Designing a minibinder against TsaE

A phenylalanine on a loop, just ahead of a strand available for backbone pairing, marks this site on TsaE, a tRNA threonylcarbamoyladenosine biosynthesis protein from Flavobacteriales. None of these binders has been made or tested, and all structures and outcomes are computed.

Target sequence: MSYKVVYSLNKIDEISQLIIDKIKTVKTIMLRGELGSGKTTLVKSVLKRMGVNDSVTSPTFSILNEYDFAENIIYHFDLYRVKNIEELNVIGFEDYIYSQNTCFIEWPEIVLNKINLKYLDIEIRYLDEDKREIIIKEID

Starting binder, 76 residues: MSDEEFLRELGEILDQLPSRGRIRAVALDLARPSEDIERELTPAGLRIRALRAGDRTIYRLEFEDPERVRRFLRSR

Computed backbone of the complex, before any changes:
């Protein structure tokens, strides 16, 4: 199934809640979009709404951040800097995505054909300063 | 690669993290820290483990509380 909407950034909470509801059944969330499209902003909004501190910013050197809060763990991957799948194998990437914990994966292209599980594919397109188009599909 | 470069890069990572609480991160392309710097960072609540991936080194970073490490960086 798929879901497509144009949203204003100041109404990101509604999109975030929809994603939170889906996380109950689909634990892996793949975020695609060009630099500056709002992938990290969306992850920050979802995490904040779930109760995680809101200090998350643009990617730099970090490829995985783990957020412990209450009795849950959330994994946030940014694969922009990853050159090959072997680098992910070194950190045990599959252990994270098969862990039943929520995984957000920005720039997921290098792993899309390497995993065998259901995930939520989110594509964000820049429309203008205040608006984005989001396309959400469940992939089996 | 110098300790100065590593500490600058660590500051950039900290800018991406929540300010408080136990946080774990994995990073690529960091300058290699000296044993002396790793020893100074331990009381500030940062544990560093290096993993080899071909020609690159992957760093596992565990922060007891990122704000303590931020204070360490400001004090240098």
């Amino acid at each position: 199934m798929s879901y497509k909407v144009v949203y204003s950034l100041n109404k990101i909470d509604e999109i975030s809640q929809l994603i939170i509801d889906k996380i109950k059944t689909v634990k892996t969330i793949m975020l695609r979009g060009e630099l500056g499209s709002g992938k990290t902003t969306l992850v920050k909004s979802v995490l904040k709404r779930m109760g995680v501190n809101d200090s998350v910013t643009s990617p730099t050197f970090s490829i995985l951040n783990e957020y412990d809060f209450a009795e849950n763990i959330i994994y946030h991957f940014d694969l922009y800097r990853v050159k090959n799948i072997e680098e992910l194998n070194v950190i045990g990437f599959e252990d994270y995505i098969y862990s039943q914990n929520t995984c957000f994966i920005e720039w997921p292209e290098i792993v899309l054909n390497k995993i065998n599980l259901k995930y939520l594919d989110i594509e964000i397109r820049y429309l203008d300063e205040d608006k984005r188009e989001i396309i959400i599909k469940e992939i089996d | 690669m110098s300790d100065e470069e590593f500490l600058r890069e660590l500051g950039e990572i900290l800018d991406q993290l929540p300010s408080r609480g136990r946080i774990r991160a994995v990073a690529l392309d960091l300058a290699r820290p000296s044993e002396d710097i790793e020893r100074e960072l331990t009381p500030a609540g940062l544990r560093i483990r290096a993993l080899r991936a071909g020609d690159r080194t992957i760093y596992r970073l565990e922060f007891e509380d990122p704000e303590r490490v931020r204070r360490f960086l400001r004090s240098r």

At the start, the binder's first helix, Ala27 and Leu30 gather around that phenylalanine, target Phe61. The binder's first strand pairs with target Ile63, Leu64 and Glu66, while its other strands cover a target helix bearing Glu87, Val90 and Ile91. Each variant applies its swaps to the working design, meaning the best one so far.

1. Problem: True or false: I23V with V26T weakens predicted binding. Solution: False, it strengthens, and this becomes the working design. In the binder's first strand, Val23 remains peripheral. Thr26 keeps valine's branched shape and its backbone bonds to target Ile63 and Leu64, but stops packing against Leu64. Elsewhere, binder Arg60 gains a salt bridge to target Glu66, which may contribute.

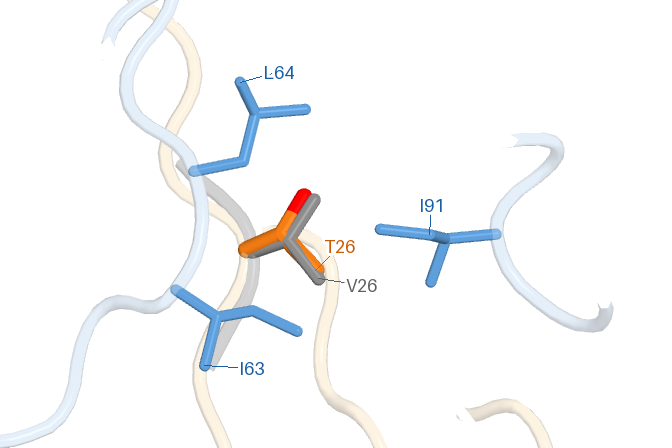
V26T beside target Ile63, Leu64 and Ile91, with the old side chain gray, the new one orange and target residues blue. Only one of the repeated predictions is pictured each time, with dashes for its possible hydrogen bonds; a bond that most other predictions lack is treated as absent in the text.

2. Problem: Will the target be bound less tightly after L51K, A53W and R60Y? Solution: Yes, far less tightly, by prediction. Binder Lys51 still meets target Val90, and the bulky Trp53 additionally reaches target Glu86. Tyr60, however, loses the arginine's salt bridge to target Glu66 and hydrogen bond to Tyr96. That loss is a plausible cause, as is placing a charge against nonpolar Val90.

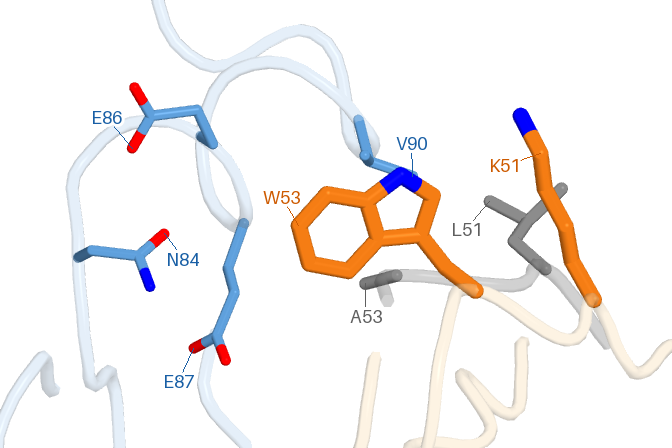
A53W and L51K near target Glu86, Glu87 and Val90.

3. Problem: Can you tell whether L17N with R24H damages the interface? Solution: Yes, predicted binding suffers greatly. Binder Asn17 adds a hydrogen bond to target Asn65, and His24 replaces the salt bridge to target Glu66 with a hydrogen bond. Nearby, binder Gln16 loses contacts and Pro18 leaves target Tyr67, so a disturbed loop may outweigh the new bonds.

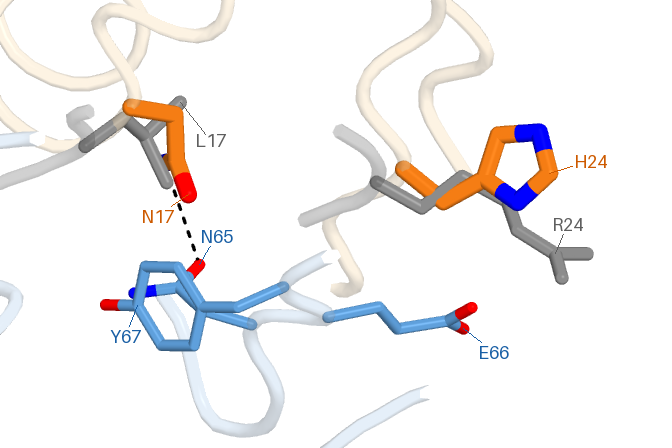
R24H and L17N with target Asn65, Glu66 and Tyr67.

4. Problem: Does the variant with P18L and R56T bind more tightly than the working design? Solution: No, it is predicted to bind far less tightly. Binder Leu18 keeps target Tyr67 and adds Val52 and Asn53. In the binder's third strand, Thr56 hydrogen-bonds to target Glu87 but gives up arginine's salt bridge there and its bond to the target's Arg81 backbone. Threonine's shorter reach and lack of charge may be costly.

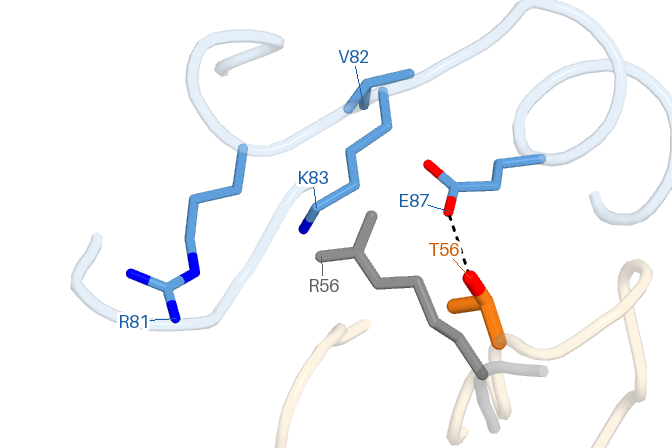
R56T among target Arg81, Val82, Lys83 and Glu87.

5. Problem: Explain whether the variant with R24T and A25V gains or loses affinity. Solution: It gains predicted affinity, and both swaps are carried forward. Binder Thr24 loses the salt bridge to target Glu66 but keeps the backbone pairing, while Val25, like alanine, only grazes the target. Binder Arg22 now pairs with the backbone of target Asp68. Threonine and valine are beta-branched residues that favor strands, which may explain the longer pairing.

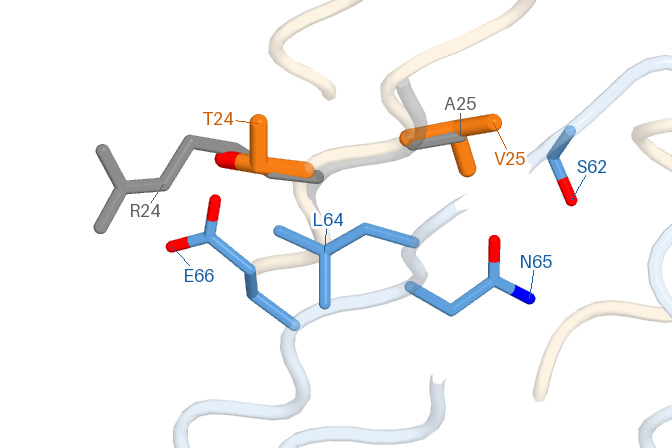
R24T and A25V along target Ser62, Leu64, Asn65 and Glu66.

6. Problem: True or false: A27P with L51M makes a weaker binder. Solution: True, modelled binding weakens. Binder Met51 touches target Val90 as leucine does, but residue 27 shifts from target Phe61 to Ser62. Binder Glu9 also leaves Phe61, and Asp29 loses its salt bridge to target Arg81. Proline's constrained backbone may fit poorly at the end of this strand.

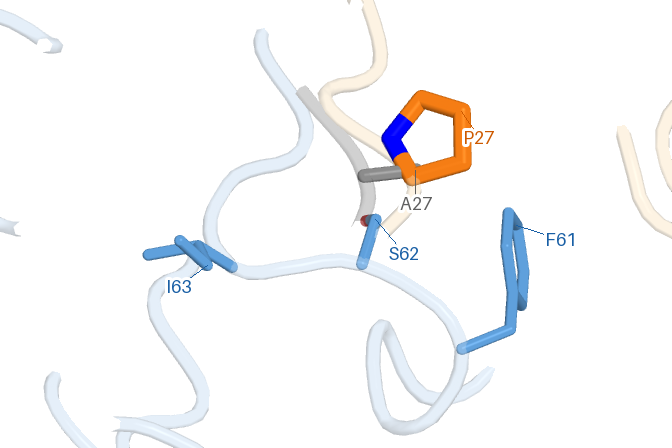
A27P beside target Phe61, Ser62 and Ile63.

7. Problem: Will the target be held less tightly after P18N and S19R? Solution: Yes, a looser hold is predicted. In the binder's loop, Arg19 turns serine's hydrogen bond with target Asp54 into a salt bridge. Asn18, though, lies against target Ser55 instead of Tyr67, and binder Arg22 unpairs from target Asp68. Proline's ring against the tyrosine may help position the adjoining strand.

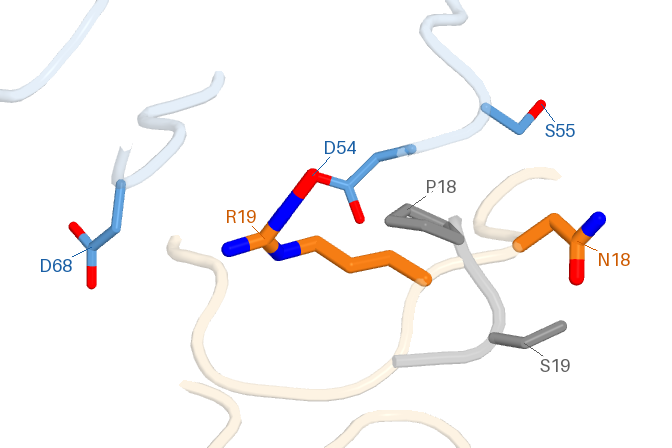
P18N and S19R near target Asp54, Ser55 and Asp68, with the old binder laid onto the new pose.

8. Problem: Would you say that A27T with R56D harms the interface? Solution: Yes, binding is expected to suffer. Binder Asp56 forms a salt bridge with target Lys83, but now faces Glu87 with a like charge. Binder Thr27 hydrogen-bonds to the backbone of target Phe61, while binder Leu28 loses its own backbone bond there and Leu30 loses contact. Either the repulsion or this rearrangement could be responsible.

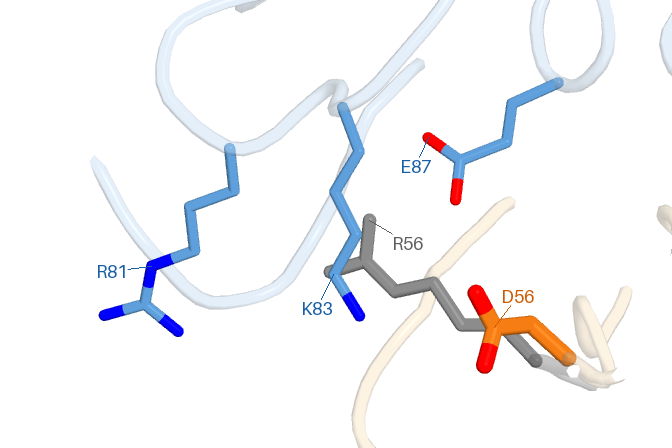
R56D with target Arg81, Lys83 and Glu87.

9. Problem: Does the variant with L17F and A27V bind more tightly than the working design? Solution: No, less tightly in the prediction. Despite its size, binder Phe17 only brushes the target, and Val27 touches target Ser62 as well as Phe61. The losses lie with their binder neighbors: Pro18 leaves target Tyr67, Arg22 unpairs from target Asp68, and Leu30 leaves Phe61. Added bulk may displace them, though which swap does so is unclear.

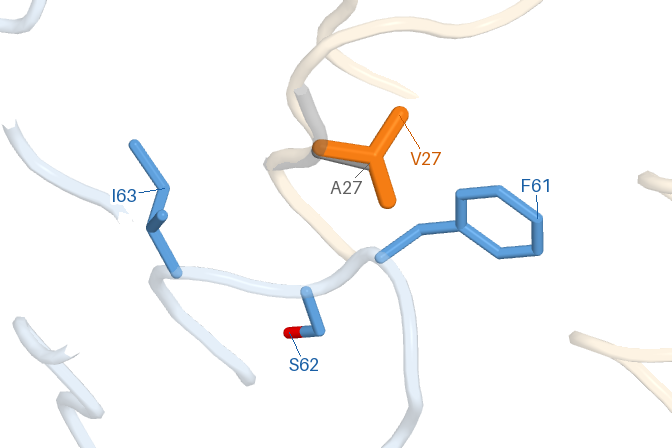
A27V next to target Phe61, Ser62 and Ile63.

10. Problem: Explain whether E12K with D29V raises or lowers affinity. Solution: Computed affinity falls sharply. In the binder's first helix, Lys12 lacks glutamate's contact with target Phe61. Binder Val29 cannot form aspartate's salt bridge with target Arg81 and settles against Phe61, which binder Leu30 leaves. The new nonpolar contact seems a poor exchange for the charge pair.

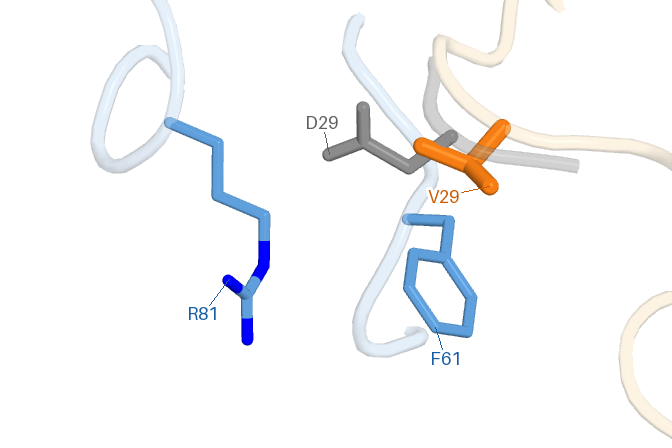
D29V with target Phe61 and Arg81.

11. Problem: True or false: E9D with E12K weakens binding. Solution: False; predicted binding barely shifts, and the working design stays. Binder Asp9 and Lys12 both rest against target Phe61, as the glutamates do. Since lysine is tolerated here, D29V looks the likelier cause of the previous variant's decline.

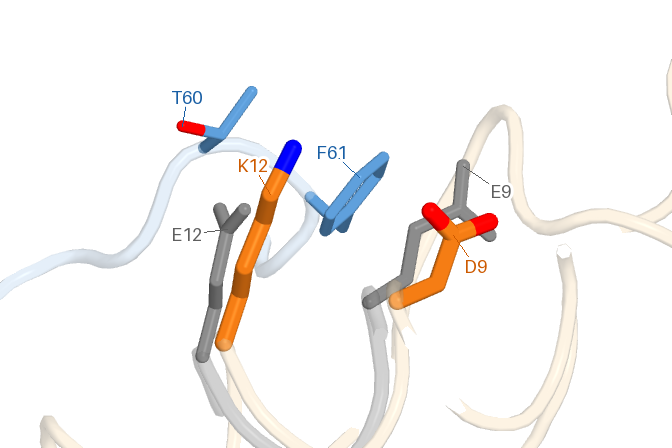
E12K and E9D near target Thr60 and Phe61.

12. Problem: Will the target be bound less tightly after V25R and A27I? Solution: Yes, much less tightly, as modelled. Binder Arg25 gains hydrogen bonds to target Asn65 and the Glu66 backbone, and Ile27 adds contact with target Ser62. Yet binder Glu9 leaves target Phe61, Pro18 leaves target Tyr67, and Arg22 unpairs from target Asp68. Larger side chains on this strand may gain local contacts at the expense of the overall fit.

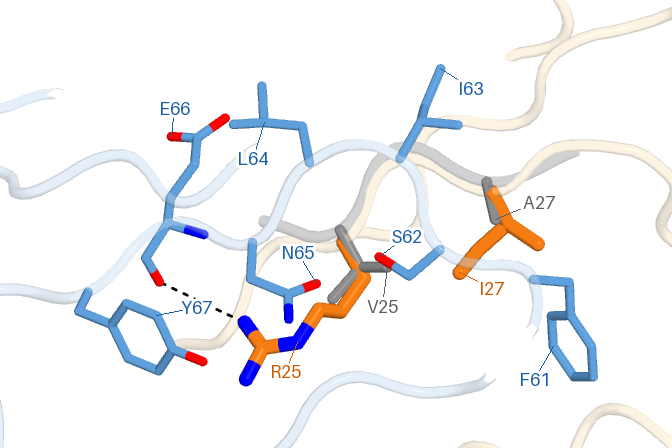
V25R and A27I along the target from Phe61 to Tyr67.

13. Problem: Can you tell whether E9V with R60T damages the interface? Solution: Yes, predicted binding suffers badly. Binder Val9 maintains contact with target Phe61, whereas the short Thr60 makes no lasting contact, losing the links to target Glu66 and Tyr96. Together with variant 2, this suggests that the long, positive arginine matters, although neither variant changes it alone.

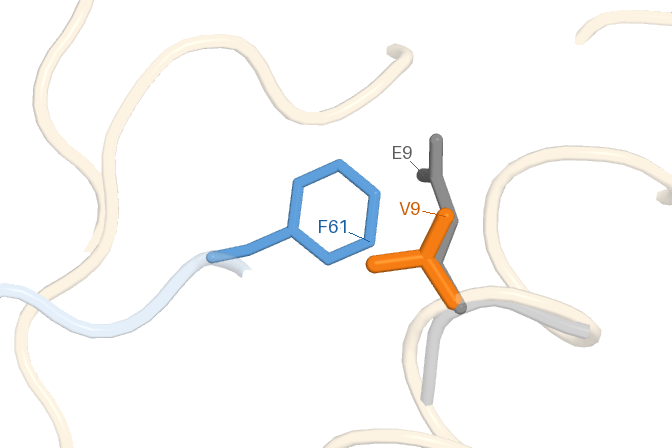
E9V beside target Phe61.

14. Problem: Does the variant with R20Y, L28V and E38I bind more tightly than the working design? Solution: Yes, tighter binding is predicted, and all three swaps are kept. Binder Val28 preserves leucine's backbone bond to target Phe61 and its contacts with Ile63 and Arg81. Binder Tyr20 only skims the target, and position 38, in the second helix, has no stable contact before or after. The contacts do not explain this gain.

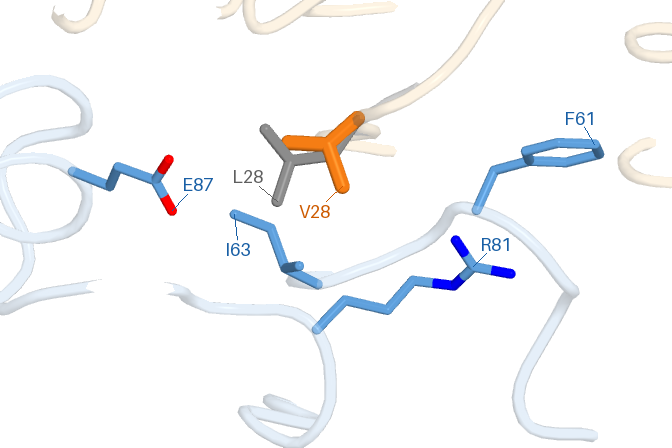
L28V among target Phe61, Ile63, Arg81 and Glu87.

15. Problem: Explain whether the variant with P18L and R22A gains or loses affinity. Solution: It loses predicted affinity. Binder Leu18 touches target Ser55 in place of proline's contacts with Asn53, Val56 and Tyr67. Binder Ala22 loses both the salt bridge and the backbone pairing with target Asp68. Either swap could loosen this end of the interface.

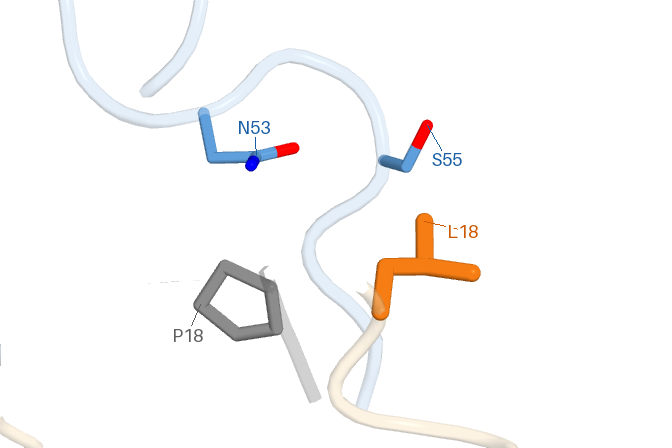
P18L near target Asn53 and Ser55, with the old binder laid onto the new pose.

16. Problem: True or false: A27V with L30N makes a weaker binder. Solution: False; computed binding is about the same, and the swaps are not kept. Binder Val27 and Asn30 both stay against target Phe61, although binder Ile13 leaves it. Position 30 can evidently accept a neutral polar residue, and valine at 27 need not be harmful, which casts some suspicion on L17F in variant 9.

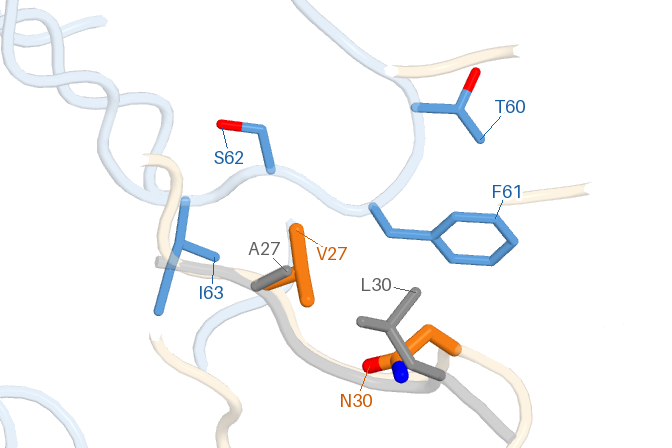
A27V and L30N around target Thr60, Phe61, Ser62 and Ile63.

17. Problem: Will the target be held less tightly after E12Q and L30D? Solution: Yes, a far weaker hold is predicted. Binder residue 12 is marginal before and after, but Asp30 leaves target Phe61 for a salt bridge with Arg81. Binder Val28 loses its backbone bond to Phe61, and binder Arg60 its salt bridge to target Glu66. Unlike asparagine, the charged aspartate may draw the loop out of place.

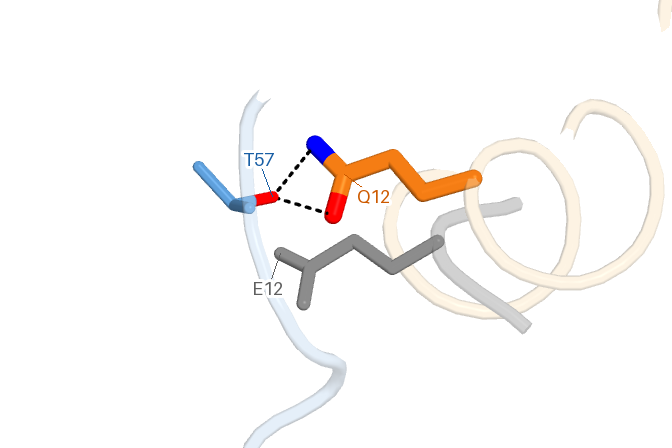
E12Q near target Thr57, with the old binder laid onto the new pose.

The best design overall is variant 14, which carries R20Y, I23V, R24T, A25V, V26T, L28V and E38I. It is predicted to bind far better than the start, with a confidently modelled interface.

Final sequence: MSDEEFLRELGEILDQLPSYGRVTVTAVDLARPSEDIIRELTPAGLRIRALRAGDRTIYRLEFEDPERVRRFLRSR

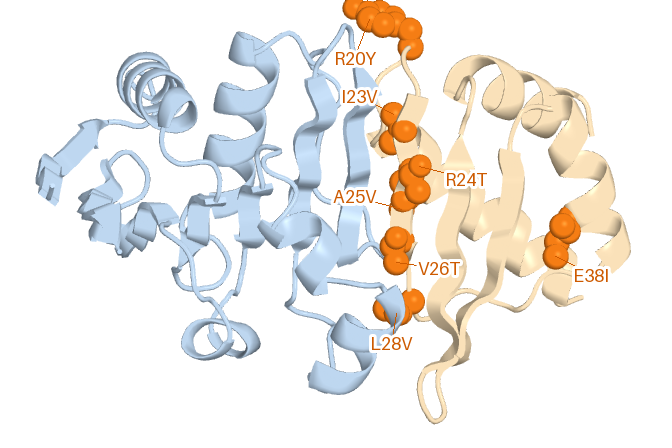
The final complex, with the target pale blue, the binder pale orange and side chains that differ from the start as orange spheres.

The predictions favor a binder whose backbone, at positions 22, 24, 26 and 28, pairs with the target from Asp68 back to Phe61. Compact valines and threonines suit binder positions 23 to 26, and valine suits 28. Target Phe61 is best kept enclosed by binder positions 9, 13, 27 and 30, with alanine or perhaps valine at 27 and an uncharged residue at 30. Nonpolar binder Leu51, Ala53 and Ile58 cover the target helix.

Around this core, the favored binder has Pro18 against target Tyr67, Arg22 with target Asp68, Asp29 with target Arg81, Arg56 with target Glu87, and Arg60 with target Glu66 and Tyr96. Because the swaps come in groups, these individual roles remain inferences. The predictions disfavor replacing those residues, crowding positions 25 and 27, putting a negative charge at 30, or gaining a new side-chain contact at the cost of backbone pairing.